Mutating an Antibody Against a Bacterial DUF1542 Domain-Containing Protein

The starting design is an antibody Fv that sits across the helices of a bacterial DUF1542 domain-containing protein and reaches an adjoining loop. Every structure and outcome here comes from computational prediction, with no experimental confirmation.

Target: IKNQHKSGDPIEARRGLHNKSIDEVAQATKDAITADTTLTEAEKETQRGNVDKEATKAKEELAKAKDADALDKAYGDGVTNIKNQHKSGDPIEARRGLHNKSIDEVAQATKDAITADTTLTEA

Starting design: VH: QVQLQQSGAELVKPGASVKLSCKASGYTFTKYFIHWVKQRPGQGLEWIGEIFPHAGKANYNQIFEGKATLTVDKSSTTAYLQLSSLTSEDSAVYYCARELYSNNAMDYWGQGTSVTVSS VL: DIVMTQSPSSLTVTAGEKVTMTCKSSQSLYNSSTGSNALTWYQQIPGQPPKLLIYWASKRYSGVPDRFTGSGSGTDFTLTISSVQAEDLAVYYCQNTGTLPFTFGVGTKLELK

Numbering is sequential along each chain rather than by an antibody scheme. Heavy-chain CDR-H2 lies against the target's helical face around Glu24, Val25 and Tyr75. Heavy-chain Glu50 and Glu99 form salt bridges with target Lys83, which Phe33 and Asn104 of that chain also contact. The light chain covers target Gly76, Thr80 and the stretch from Asn84 to Asp90. Each candidate is made from, and compared with, the parent sequence, meaning the best design so far.

Problem: What does heavy-chain H54L/Y101G do?

Solution: It brings a large predicted gain and becomes the parent sequence. Leu54 rests against target Glu24, as histidine did. In CDR-H3, Tyr101 touched target Ala28, Thr29, Ala32 and Lys83, whereas glycine keeps only the backbone hydrogen bond to His86. Lost contacts hardly explain a gain. Glycine may let the loop settle more comfortably, but neither mutation can be credited alone.

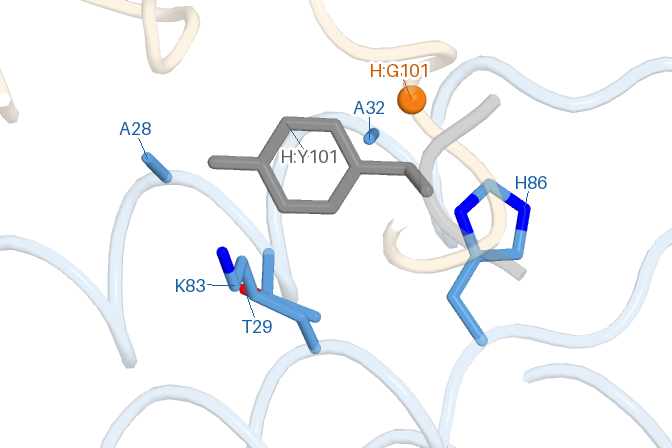
Heavy-chain Y101G near target Ala28, Thr29, Ala32, Lys83 and His86, with the old side chain gray, the new one orange and target residues blue. Only one of the repeated predictions is pictured each time, with dashes for its possible hydrogen bonds; the discussion ignores those that don't recur across predictions.

Problem: How does light-chain S36D/F102R fare?

Solution: Computed binding goes down sharply. Asp36 trades serine's hydrogen bond to target Lys87 for a salt bridge. Arg102 keeps phenylalanine's contact with target Thr80 and adds a hydrogen bond, but brings positive charge close to Lys83. That repulsion may outweigh the new bonds. Light-chain Lys59 also loses contact with target Ser88.

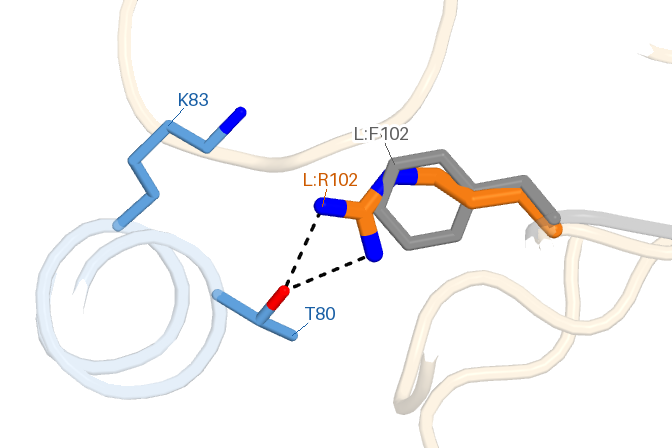
Light-chain F102R beside target Thr80 and Lys83.

Problem: What follows from heavy-chain S102G with light-chain L100F?

Solution: The candidate is predicted to bind much worse. Ser102 lay against target His86, which glycine only grazes. Phe100 meets target Gly76 as leucine did, so its bulk buys no new partner. Light-chain Tyr55 also loses a hydrogen bond to target Ser88, suggesting a looser hold on the target's loop.

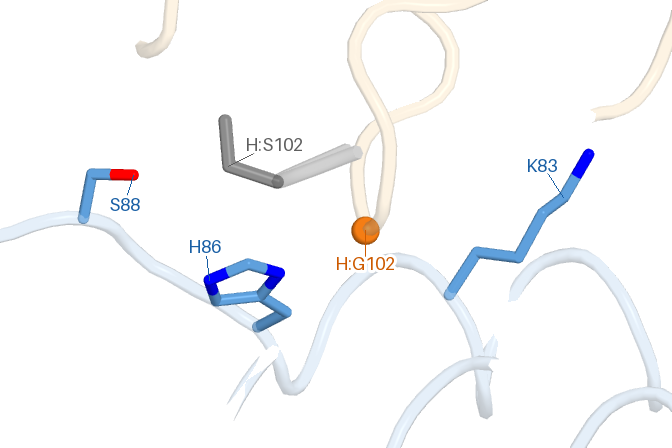
Heavy-chain S102G near target Lys83, His86 and Ser88.

Problem: What about light-chain T34K/G98Q?

Solution: This is a large predicted loss, with no reliable placement of the antibody. In the parent sequence, Thr34 nestles against target Gln85 and Lys87, while Gly98 skims Thr80, Asn81 and Asn84. Lysine might repel Lys87 and glutamine might crowd the helix, though both ideas are conjecture.

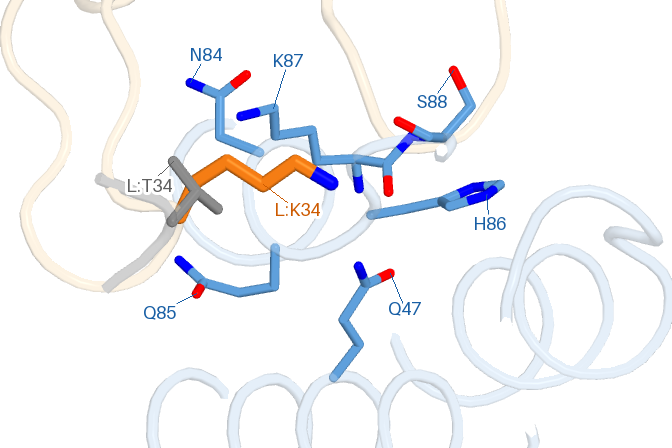
Light-chain T34K, laid onto the parent's pose, near target Gln85, His86 and Lys87.

Problem: How does heavy-chain F52L with light-chain T99S compare?

Solution: It underperforms badly in silico. Phe52 spans target Glu24 and Val25, but leucine reaches only Val25. Light-chain position 99 just brushes target Thr80 with either side chain, so reduced coverage of the helix is the likelier cause.

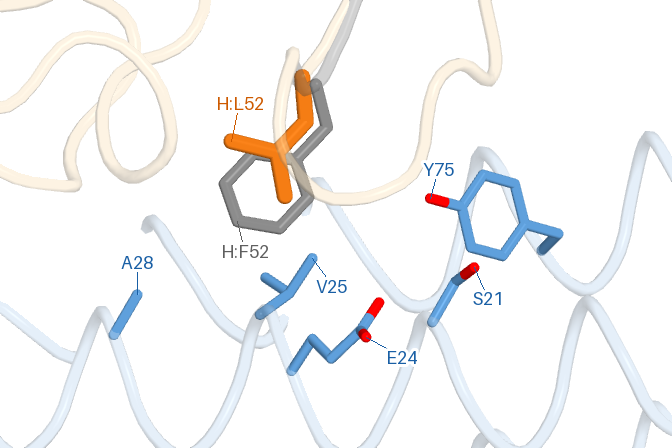
Heavy-chain F52L facing target Glu24, Val25 and Ala28.

Problem: What happens with heavy-chain K57Q and light-chain F102Y?

Solution: Computed binding is about unchanged, and the parent sequence stays. Gln57 keeps lysine's contact with target Tyr75, reaches Leu17 and Ser21, and hydrogen-bonds to His18. Tyr102 preserves the ring against target Thr80 and adds a hydrogen bond to it. Extra polar bonds need not pay, perhaps because these groups give up bonds to water to form them.

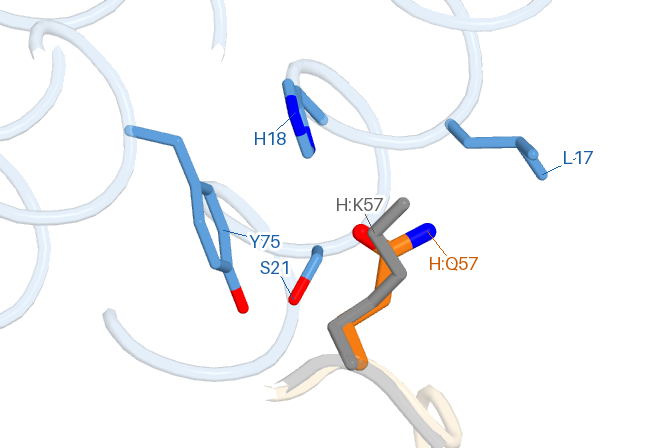
Heavy-chain K57Q among target Leu17, His18, Ser21 and Tyr75.

Problem: What is the effect of light-chain S33L/L100I?

Solution: The pair is predicted to bind far worse. Leu33 touches target Gln85 but cannot make serine's hydrogen bond, while Ile100 still meets Gly76. Heavy-chain Ser102 gains contact with target Thr29 and a hydrogen bond to His86, but heavy-chain Gly101 loses its bond to His86 and light-chain Tyr55 its bond to Ser88. The polar network seems to rearrange unfavorably.

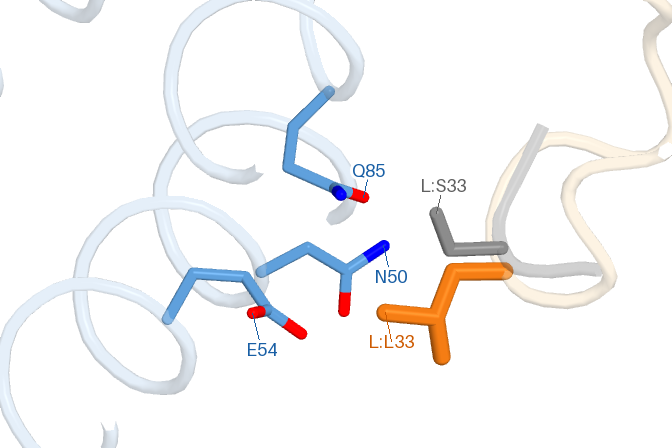
Light-chain S33L near target Asn50, Glu54 and Gln85, with the old binder laid onto the new pose.

Problem: Where does heavy-chain N103S with light-chain L100F lead?

Solution: Computed binding drops steeply. Asn103 only skirted target Lys83, Asn84 and His86, and serine finds no lasting partner. Phe100 this time scarcely reaches target Gly76, which leucine covered. Despite some new contacts elsewhere, heavy-chain Gly101 loses its bond to target His86, Ser102 its contact with His86, and Asn104 its close fit against Lys83, suggesting that CDR-H3 shifts.

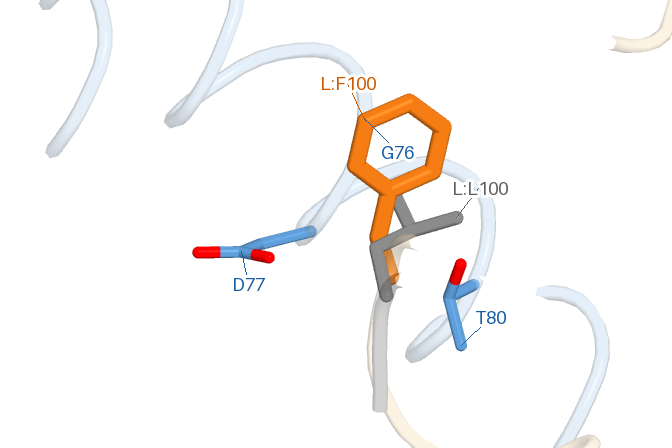
Light-chain L100F near target Gly76, Asp77 and Thr80.

Problem: How does heavy-chain N104G with light-chain K59R turn out?

Solution: It falls far short in silico, and its pose is uncertain. Asn104 hydrogen-bonds to target Lys83, Asn84 and the Thr80 backbone, which glycine has no side chain to do. Lys59 bonds to the backbone of target Ser88 and Gly89 and pairs with Asp90. Arginine preserves that charge, so losing asparagine is the stronger suspect.

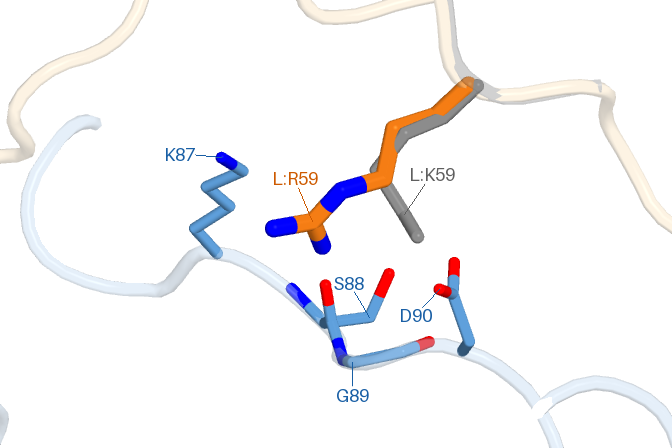
Light-chain K59R, laid onto the parent's pose, beside target Lys87, Ser88, Gly89 and Asp90.

Problem: What does heavy-chain F52Y/S102G change?

Solution: The result is a predicted loss. Tyr52 covers target Glu24 and Val25 as phenylalanine did, while Gly102 again gives up most contact with His86. Heavy-chain Lys57 gains a hydrogen bond to target His18, but light-chain Lys59 loses one to the Ser88 backbone. A slacker grip on the target's loop may be responsible.

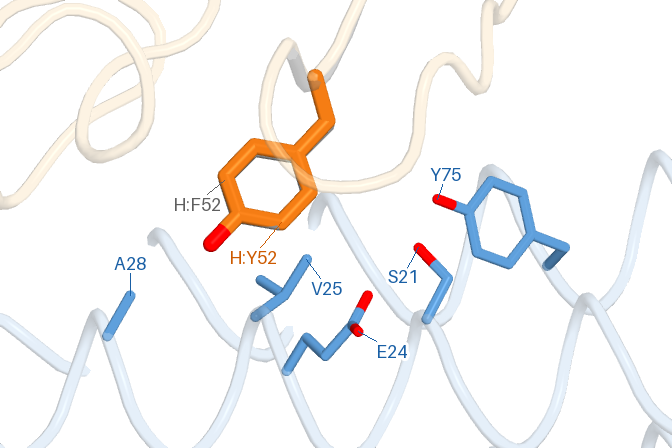
Heavy-chain F52Y facing target Glu24, Val25 and Ala28.

Problem: How does heavy-chain E99Y/S102Q perform?

Solution: Computed binding goes down a long way. Tyr99 still touches target Lys83 but cannot replace glutamate's salt bridge. Gln102 keeps serine's contact with target His86, yet heavy-chain Gly101 loses its bond there and Asn104 lets go of Lys83. Dismantling the network around that lysine probably costs the most.

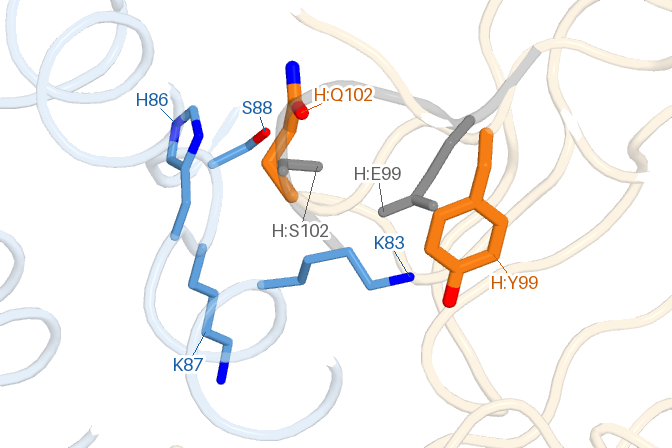
Heavy-chain E99Y and S102Q near target Lys83, His86, Lys87 and Ser88.

Problem: What comes of heavy-chain F52I/L54I?

Solution: The candidate underperforms severely in silico, with no trustworthy pose. Phe52 and Leu54 both lean on target Glu24, and Phe52 also covers Val25. Isoleucine is hydrophobic too, but it branches next to the backbone and may not reproduce their fit.

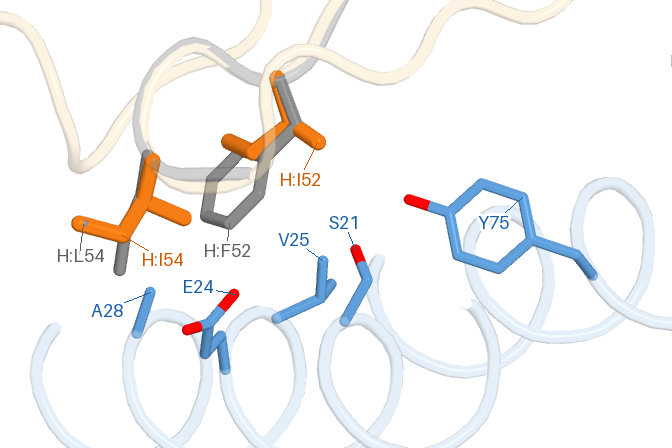
Heavy-chain F52I and L54I, laid onto the parent's pose, near target Ser21, Glu24 and Val25.

Problem: And heavy-chain S102P/N104T?

Solution: A large predicted loss follows, and the complex cannot be placed with confidence. Proline would constrain the loop where Ser102 meets target His86. Threonine, shorter than Asn104 and lacking its amide, probably cannot bridge target Thr80, Lys83 and Asn84.

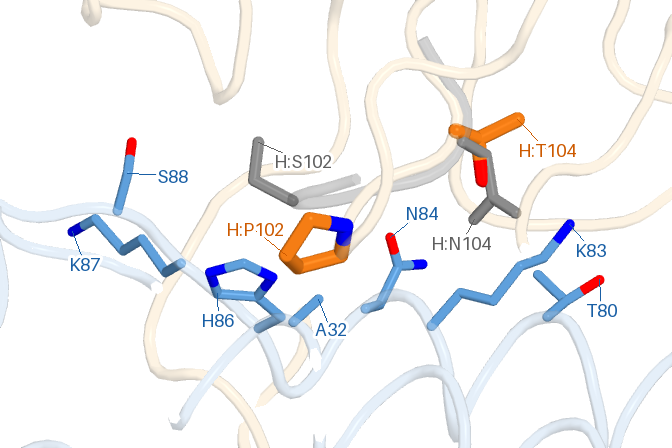
Heavy-chain S102P and N104T, laid onto the parent's pose, near target Thr80, Lys83, Asn84 and His86.

Problem: What does heavy-chain L54K/S102Y yield?

Solution: It is predicted to bind much worse and finds no dependable pose. Lysine in place of Leu54 could in principle pair with target Glu24, but nothing shows that it does. Tyrosine may be too bulky for serine's spot beside target His86.

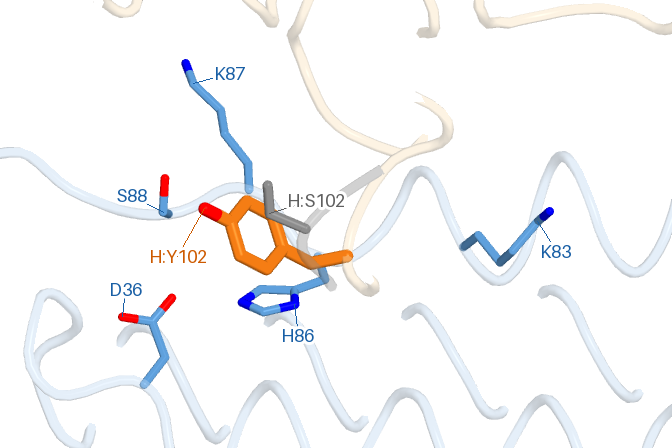
Heavy-chain S102Y, laid onto the parent's pose, near target Lys83, His86, Lys87 and Ser88.

Problem: How about heavy-chain F52L/N104Y?

Solution: Computed binding falls heavily, leaving the arrangement in doubt. Leu52 earlier covered less of the target helix than phenylalanine. Tyr104 removes the amide that bonds to target Thr80, Lys83 and Asn84, and its ring may not fit there.

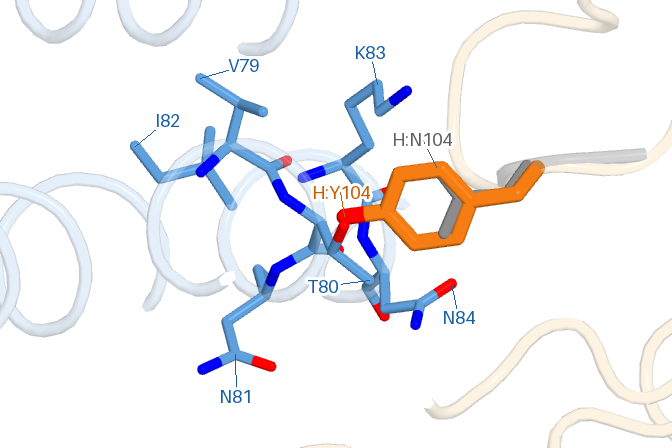
Heavy-chain N104Y, laid onto the parent's pose, near target Thr80, Lys83 and Asn84.

Problem: What is the outcome of heavy-chain K57L/N103G?

Solution: It outperforms the parent sequence in silico and replaces it. Leu57 keeps lysine's contact with target Tyr75 and adds His18, offering a nonpolar surface to both rings. Where Asn103 hardly engaged, Gly103 makes backbone-to-backbone hydrogen bonds with target Lys83 and His86, and heavy-chain Ser102 gains one to the Ser88 backbone. Glycine plausibly lets the loop draw closer, though either mutation could drive the gain.

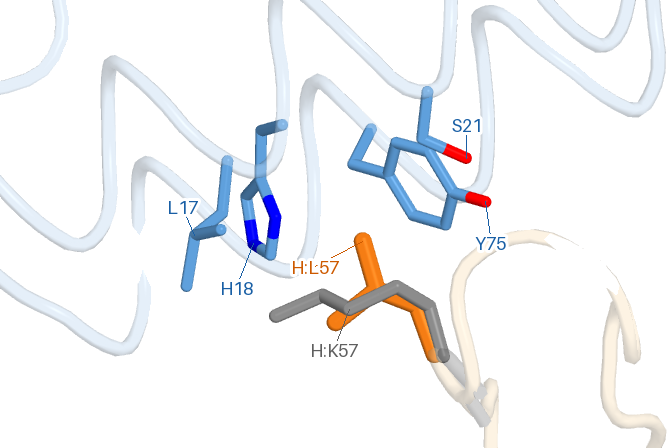
Heavy-chain K57L among target Leu17, His18, Ser21 and Tyr75.

The best design overall carries heavy-chain H54L/K57L/Y101G/N103G with the original light chain. Its modelled interface is confident, and it is predicted to bind far better than the start.

Final design: VH: QVQLQQSGAELVKPGASVKLSCKASGYTFTKYFIHWVKQRPGQGLEWIGEIFPLAGLANYNQIFEGKATLTVDKSSTTAYLQLSSLTSEDSAVYYCARELGSGNAMDYWGQGTSVTVSS VL: DIVMTQSPSSLTVTAGEKVTMTCKSSQSLYNSSTGSNALTWYQQIPGQPPKLLIYWASKRYSGVPDRFTGSGSGTDFTLTISSVQAEDLAVYYCQNTGTLPFTFGVGTKLELK

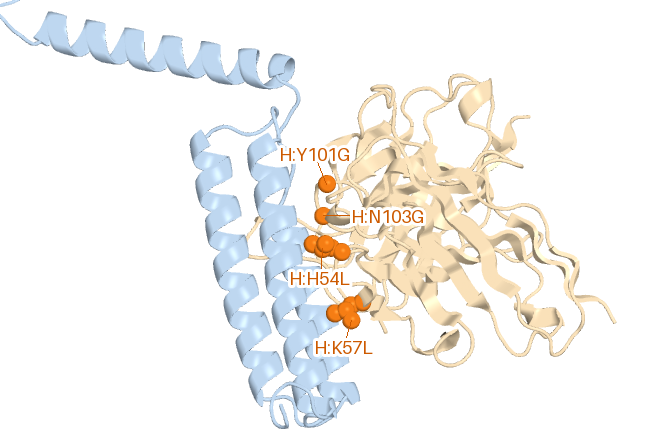
The final complex, with the target pale blue, the binder pale orange and side chains that differ from the start as orange spheres.

Because mutations came in pairs, preferences at single positions remain inferences. The predictions favor surrounding target Lys83 with acidic heavy-chain Glu50 and Glu99, the ring of Phe33 and the amide of Asn104. They favor a compact CDR-H3, with Gly101, Ser102 and Gly103 hydrogen-bonding around target His86. On the helical face, they favor heavy-chain Phe52 over target Glu24 and Val25, Leu54 against Glu24, and Leu57 against His18 and Tyr75.

In the light chain, they favor small polar Ser33, Thr34 and Ser36 at target Gln85 and Lys87, Lys59 opposite Asp90, Leu100 on Gly76, and an aromatic residue at position 102 against Thr80. They argue against putting positive charge near target Lys83 or Lys87, giving up the heavy-chain Glu99 salt bridge, and replacing heavy-chain Phe52, Ser102 or Asn104.